Side-chain substitutions in a minibinder against Chlorobium acylphosphatase

Target acylphosphatase: MTRRVHLIVSGRVQSVGFRMFIDRAARELQLSGWVKNLTGGNVEVNAQGAAPMIDELIKRAETGPSKSQVTGISIRELEPDSSLSGFSVIF

Starting minibinder, 69 residues: QLYPVNLGGIEFYLTEEDMALAKKYSELFRIINGELERNEKALPESDEQYEFADSVYDKREAAYKALAQ

Modelled complex:
């Protein structure tokens, strides 16, 4: 089953390699979507793919790279978007 | 010295130290005729690689936002 999620990741998550960590994880999990830094210090993730791979992405996002410190993740379920392909870091 | 590079259609500048790191981590970014290109097949595997790649995207983002003004 395909799921699409919108995540807002809070904590020490910018300038610590978090976007590239998410980009790597999403590509390994064959997810589509994107990741970006938000003004104010959070990271926004839009990810779509197989339901168990979405669960794994969220689990990895809770950890992040070793210099990050995740203090919260807001999760919102979205309708699948057939126009998403590949995974990228955006602005 | 600053080196002009282009990534994804956005021109920005790297320092000499950045260029040395790009060569050290050539599996992530390739330098072709003075242009910086991301190697889509290679992903960061260490904290240092995550941080360097993130910093390249930070510099690119700063250049992108300056054009929007």
């Amino acid at each position: 089953m395909t799921r699409r999620v919108h995540l807002i990741v809070s904590g020490r998550v910018q300038s610590v390699g978090f976007r590239m960590f998410i980009d790597r994880a999403a590509r390994e999990l064959q997810l589509s979507g994107w990741v970006k830094n938000l003004t104010g210090g959070n990271v926004e993730v839009n990810a779509q793919g197989a339901a168990p791979m979405i669960d794994e992405l969220i689990k990895r996002a809770e950890t992040g790279p070793s210099k990050s410190q995740v203090t919260g993740i807001s999760i919102r379920e979205l309708e699948p978007d057939s126009s998403l392909s590949g995974f990228s870091v955006i602005f | 010295q600053l080196y002009p590079v282009n990534l994804g259609g956005i021109e920005f500048y790297l320092t000499e130290e950045d260029m040395a790191l790009a060569k050290k981590y050539s599996e992530l970014f390739r330098i072709i005729n003075g242009e910086l290109e991301r190697n889509e097949k290679a992903l960061p595997e260490s904290d240092e690689q995550y941080e360097f790649a993130d910093s390249v995207y930070d510099k690119r983002e700063a250049a992108y936002k300056a054009l929007a003004q």

The site on the target centred on a loop (S15, V16, G17) leading into a helix that carried nonpolar M20 and F21 among the basic R19, R24 and R27. Target P65, S66 and K67 formed one flank, and V89 and F91 the other. The binder laid its second helix, with contacts from D47 to Y64, across this surface, while its residues 38 to 44 approached target R24 and R27.

All structures and outcomes described here were computed predictions, and none was tested by experiment. Each round altered the reference, meaning the best design so far, and was judged against it.

1. The first substitution was D to E at position 54, in the binder's second helix, and its predicted effect was negative. The aspartate had hydrogen-bonded to the backbone of target S15, V16 and G17 and formed a salt bridge with R19. With glutamate, the binder could not be placed reliably. Since the charge was unchanged, the extra methylene probably spoiled a close fit to the loop.

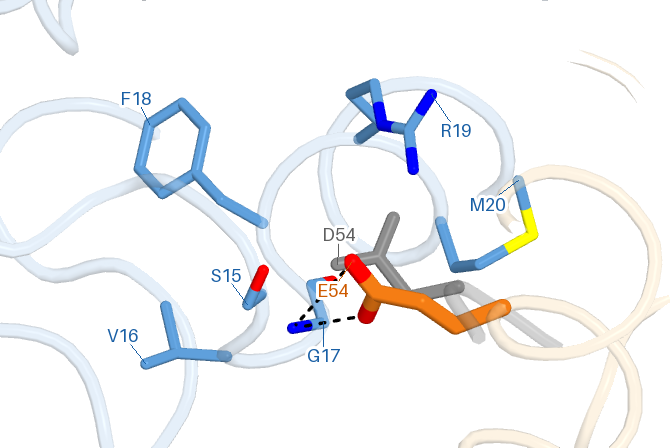
D to E at position 54, with the old side chain gray, the new one orange, and target residues S15 through M20 blue. Here and below, any dashes link polar atoms that lie close in one sampled model; the text counts only contacts that most of the models share.

2. Combining R to K at position 38 with D to Y at position 54 had a negative predicted effect. Binder R38, on a strand, had touched target M20 and paired with D23. No dependable arrangement of the complex emerged. Replacing the small, loop-binding carboxylate with a bulky ring was the likelier cause, although this round did not separate the two changes.

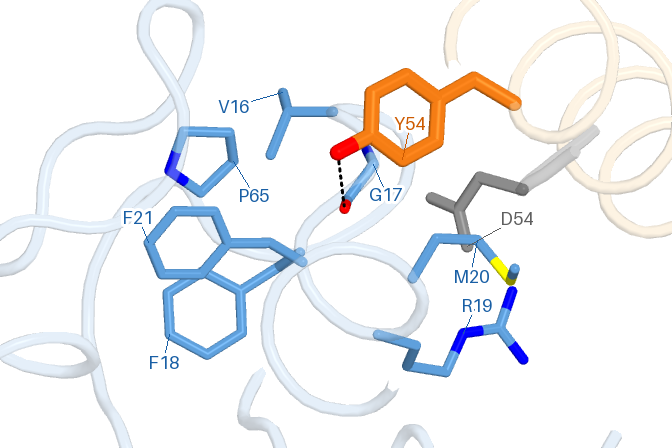
D to Y at position 54, beside target V16 through F21 and P65.

3. For E to D at position 51 together with D to H at position 58, the predicted effect was negative. These helical acids had formed salt bridges with target K67 and R19, respectively. Shortening one and removing the other left the binder's placement uncertain, and neither substitution could be blamed alone.

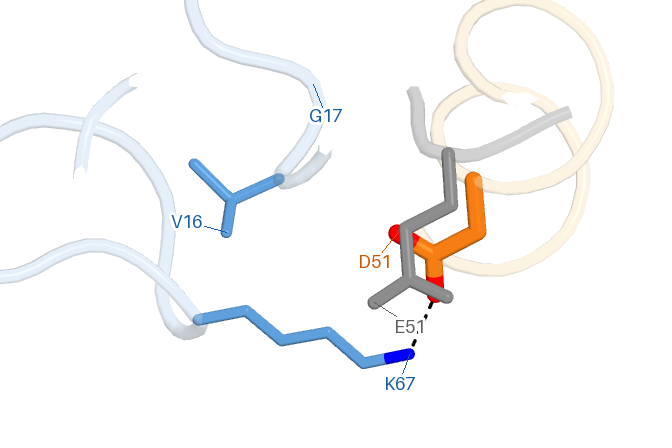
E to D at position 51, with target V16, G17 and K67.

4. R to K at position 38, made alone, was neutral in the prediction. Lysine lost the contacts with target M20 and D23 and stayed near the like-charged R27, while binder D47 and D58 gained hydrogen bonds to target S66 and S15. This tolerance pointed to position 54 as the source of the loss in round 2.

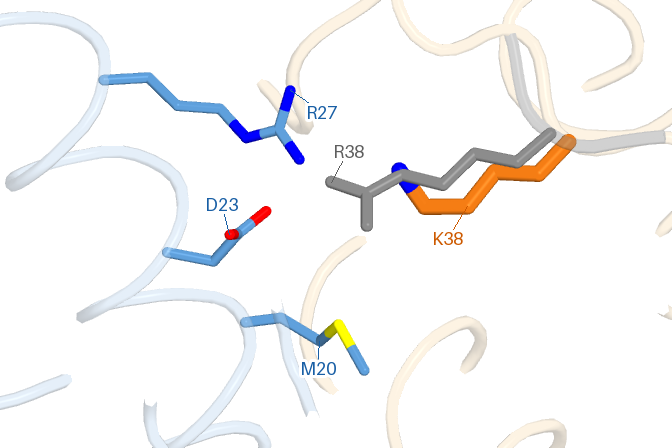
R to K at position 38, near target M20, D23 and R27.

5. Pairing R to K at position 38 with E to Q at position 51 left the prediction essentially unchanged. Here the lysine kept the salt bridge to target D23. Glutamine gave up the bridge to target K67 and rested against V16, suggesting that this charge pair was dispensable.

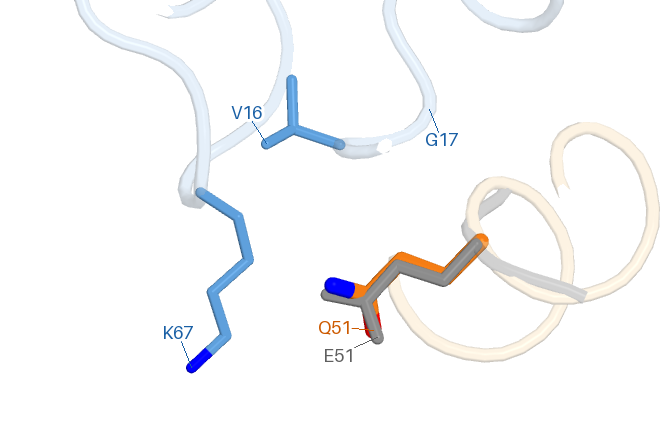
E to Q at position 51, with target V16, G17 and K67.

6. E to Q at position 45, in a binder loop, had no appreciable predicted effect. Both side chains only grazed target R24, so the charge apparently contributed little in this design.

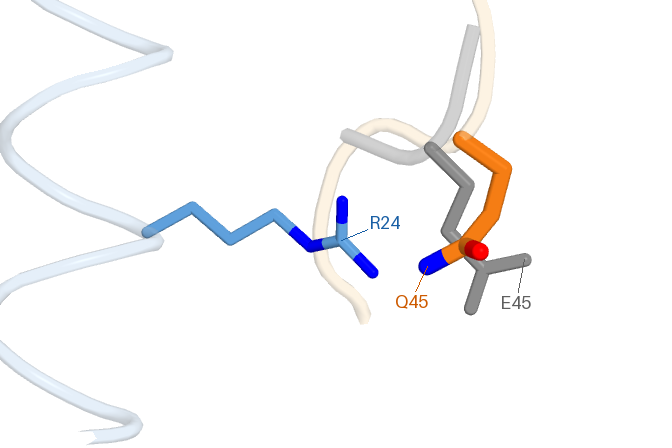
E to Q at position 45, alongside target R24.

7. With E to T at position 51, the predicted effect was neutral. Threonine scarcely reached target K67, giving up both the packing and the salt bridge at no evident cost. The starting design remained the reference.

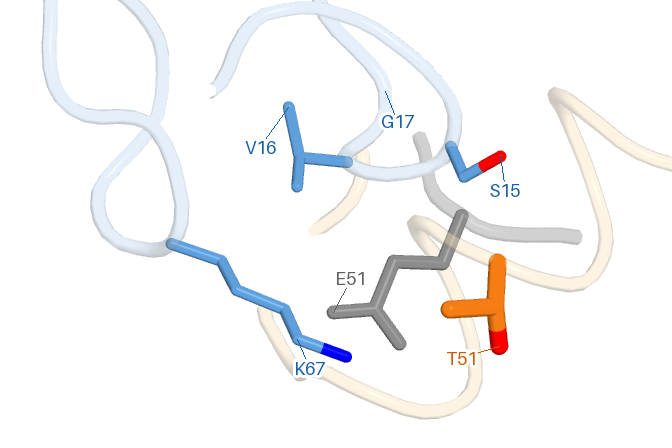
E to T at position 51, with target S15, V16, G17 and K67.

8. Y to F at position 50, in the second helix, had a positive predicted effect and entered the reference. The ring still lay against target G17, M20, F21 and R24, but no longer touched P65. Binder D47 engaged target S66 more fully, and binder D58 gained a hydrogen bond to target S15. Removing the hydroxyl may have let the ring settle better on this largely nonpolar patch.

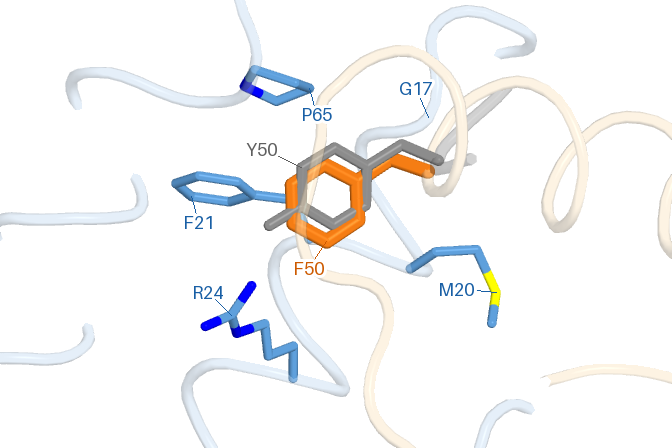
Y to F at position 50, among target G17, M20, F21, R24 and P65.

9. K to N at position 41 was combined with R to A at position 60. The predicted effect was positive, and both were carried forward. Loop position 41 made no lasting target contact in either form. In the helix, alanine kept the contact with target F91, which binder I10 and Y57 now also reached. The smaller side chain perhaps made room for that ring, though its contribution was not isolated.

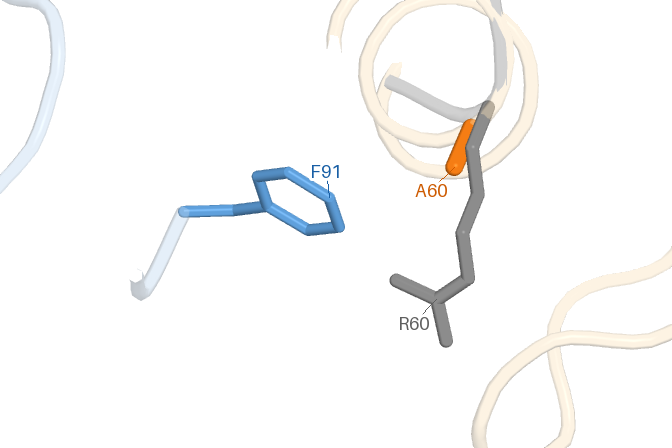
R to A at position 60, beside target F91.

10. The reversal, F to Y at position 50, gave a negative predicted effect. Tyrosine regained target P65 while keeping the ring's other neighbours, so an added contact did not mean a better design. As in round 8, the hydroxyl seemed unwelcome, possibly because partly burying a polar group carries a cost.

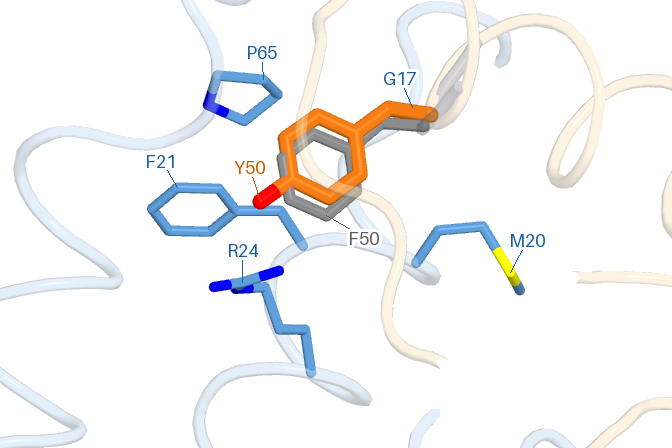
F to Y at position 50, among target G17, M20, F21, R24 and P65.

11. When R to K at position 38 accompanied D to N at position 54, the predicted effect was strongly negative. The complex had no reliable geometry. Lysine alone had been tolerated in an earlier reference, which implicated the asparagine. An amide resembles aspartate in size but lacks the charge that suited the target's loop backbone and R19.

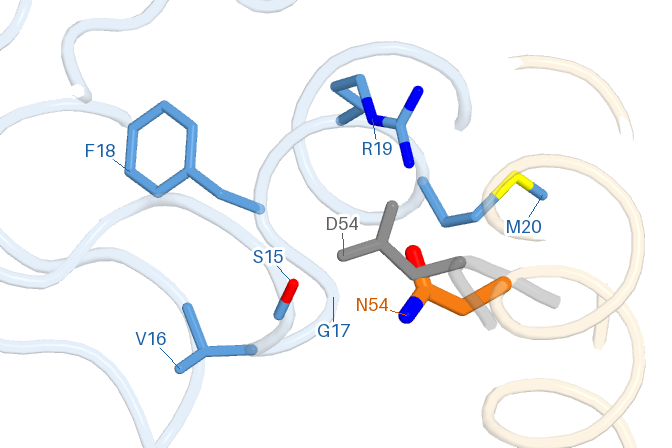
D to N at position 54, beside target S15 through M20.

12. E to R at position 51 made little predicted difference and was not retained. Arginine lay against target V16 and K67, with no salt bridge. That even a charge reversal was tolerated argued against an important electrostatic role here.

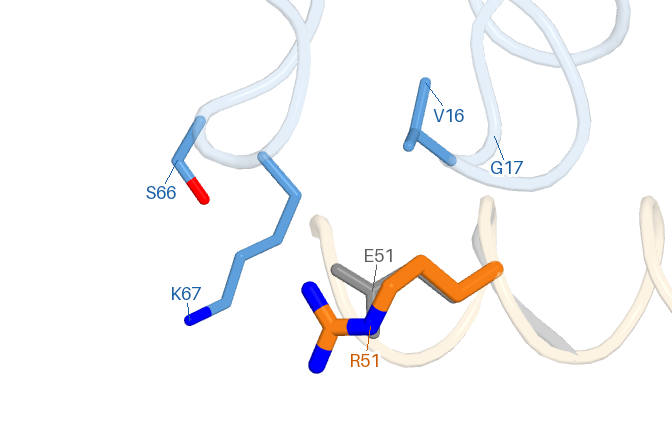
E to R at position 51, with target V16, G17, S66 and K67.

13. A to S at position 53, in the second helix, produced a large negative predicted effect. Both residues sat against target M20, so the contacts alone did not explain the loss. Plausibly, serine brought a hydroxyl into a tight nonpolar space with no hydrogen-bonding partner.

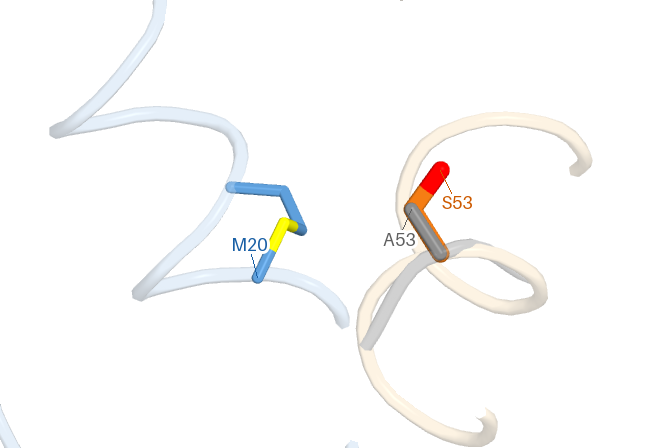
A to S at position 53, beside target M20.

14. F to S at position 50 and E to W at position 51 were jointly negative in their predicted effect. Serine merely brushed target G17 and M20, and tryptophan made only glancing contact with the target's S15 loop and K67. A new contact between binder P44 and target M20 did not compensate. Loss of the well-seated phenyl ring was the probable cause, but tryptophan may have contributed.

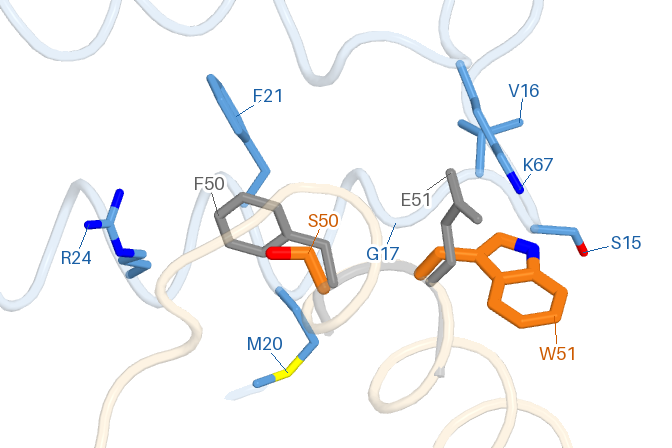
F to S at position 50 and E to W at position 51, with target S15 through G17, M20, F21, R24 and K67.

15. For I to L at position 10, on a binder strand, the predicted effect was positive, and the variant became the reference. Both isomers touched target F91, while binder D54 lost its hydrogen bond to the backbone of target S15. Leucine's branching may have fitted better, but the contacts showed no clear reason.

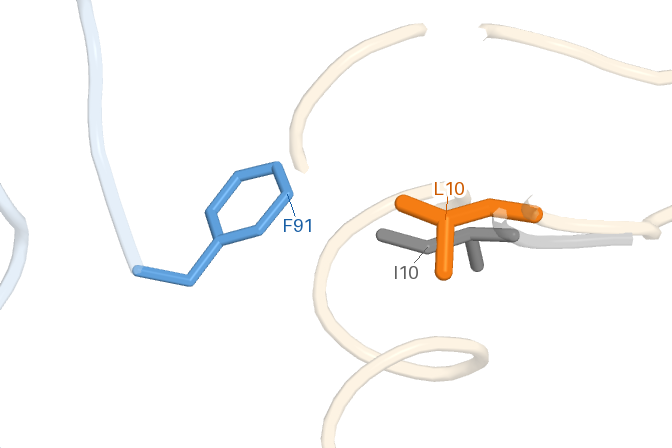
I to L at position 10, beside target F91.

16. L to F at position 14, on the same strand, came with Y to F at position 25, in a loop. Their predicted effect was positive, and both were kept. Neither position held a steady contact with the target before or after. Binder D54 recovered its bond to target S15, and binder L10 lost touch with target F91. Any benefit was presumably indirect, through the binder's own packing.

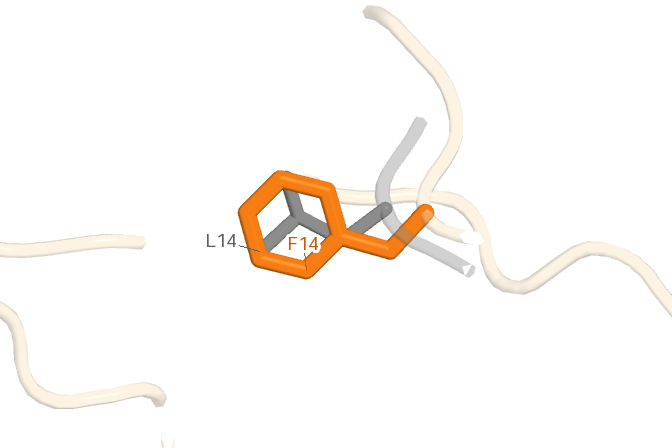
L to F at position 14, with no target residue near enough to be drawn.

17. Together, L to E at position 2 and R to F at position 38 had a positive predicted effect and joined the reference. Neither new residue steadily touched the target. Losing binder R38 removed a salt bridge to target D23, but also a like charge near R27. Binder E40 lost its own bridge to target R27, while binder L10, L43 and D47 gained contacts with target F91, R24 and P65, respectively. Relief of repulsion may have helped, as may a more polar residue at loop position 2.

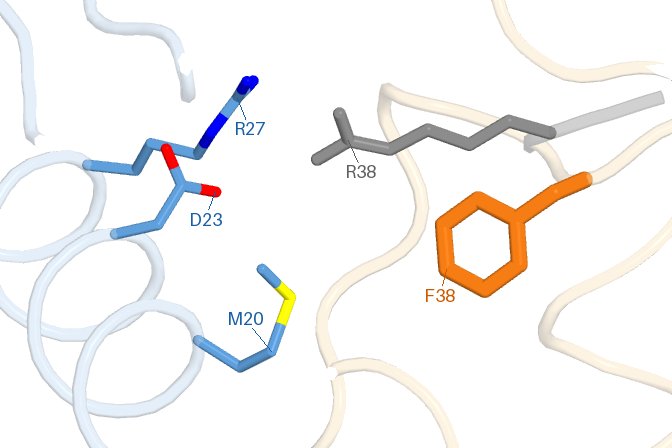
R to F at position 38, near target M20, D23 and R27.

18. E to K at position 40 with E to V at position 45 had a strongly negative predicted effect. In the reference, binder E45 had formed a salt bridge with target R24, which valine could not replace. The binder loop rearranged: position 40 shifted its backbone hydrogen bond from target R27 to R24, and binder N39 and A42 gained backbone bonds to that arginine as L43 lost one. Removing two acids and adding a lysine beside the target's arginines was probably unfavorable.

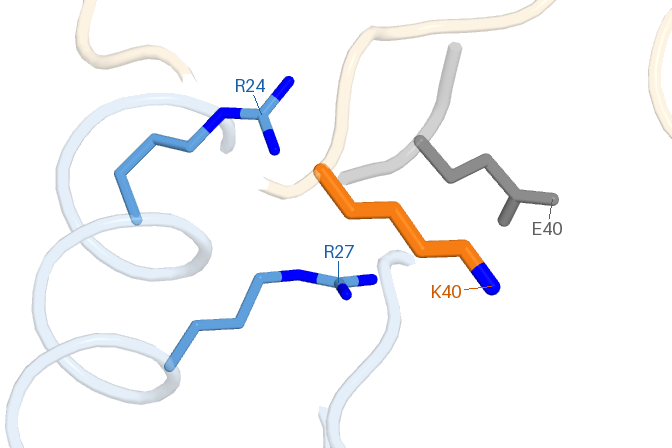
E to K at position 40, with target R24 and R27 and the old binder superimposed on the new pose.

The best design came from round 17. It fared far better than the start, and its interface was predicted with confidence. It carried E2, L10, F14, F25, F38, N41, F50 and A60.

Final minibinder: QEYPVNLGGLEFYFTEEDMALAKKFSELFRIINGELEFNENALPESDEQFEFADSVYDKAEAAYKALAQ

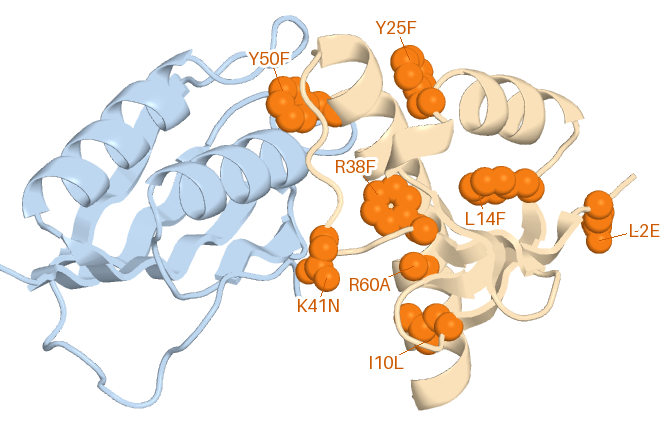
The whole final complex, with the target pale blue, the binder pale orange and side chains that differ from the start as orange spheres.

The predictions favored a binder helix anchored by aspartate at position 54, facing the target's S15 to G17 backbone and R19. Every design that replaced it, whether with a longer acid, an amide or a ring, lost its reliable placement. Beside it, the patch around target M20 called for nonpolar side chains, phenylalanine at binder position 50 and alanine at 53, and a hydroxyl at either was disfavored.

In the best model, binder L10, Y57, A60, E61 and Y64 surrounded target F91. Binder acids D58 and E61 met target R19, E45 met target R24, and D47 hydrogen-bonded to target S66, although most of these positions were never varied alone. Position 51 accepted neutral polar and basic residues, and position 38 did not need its salt bridge. Beyond preserving the anchor and its nonpolar neighbours, the predictions argued against making the binder loop more positive where it faced target R24 and R27.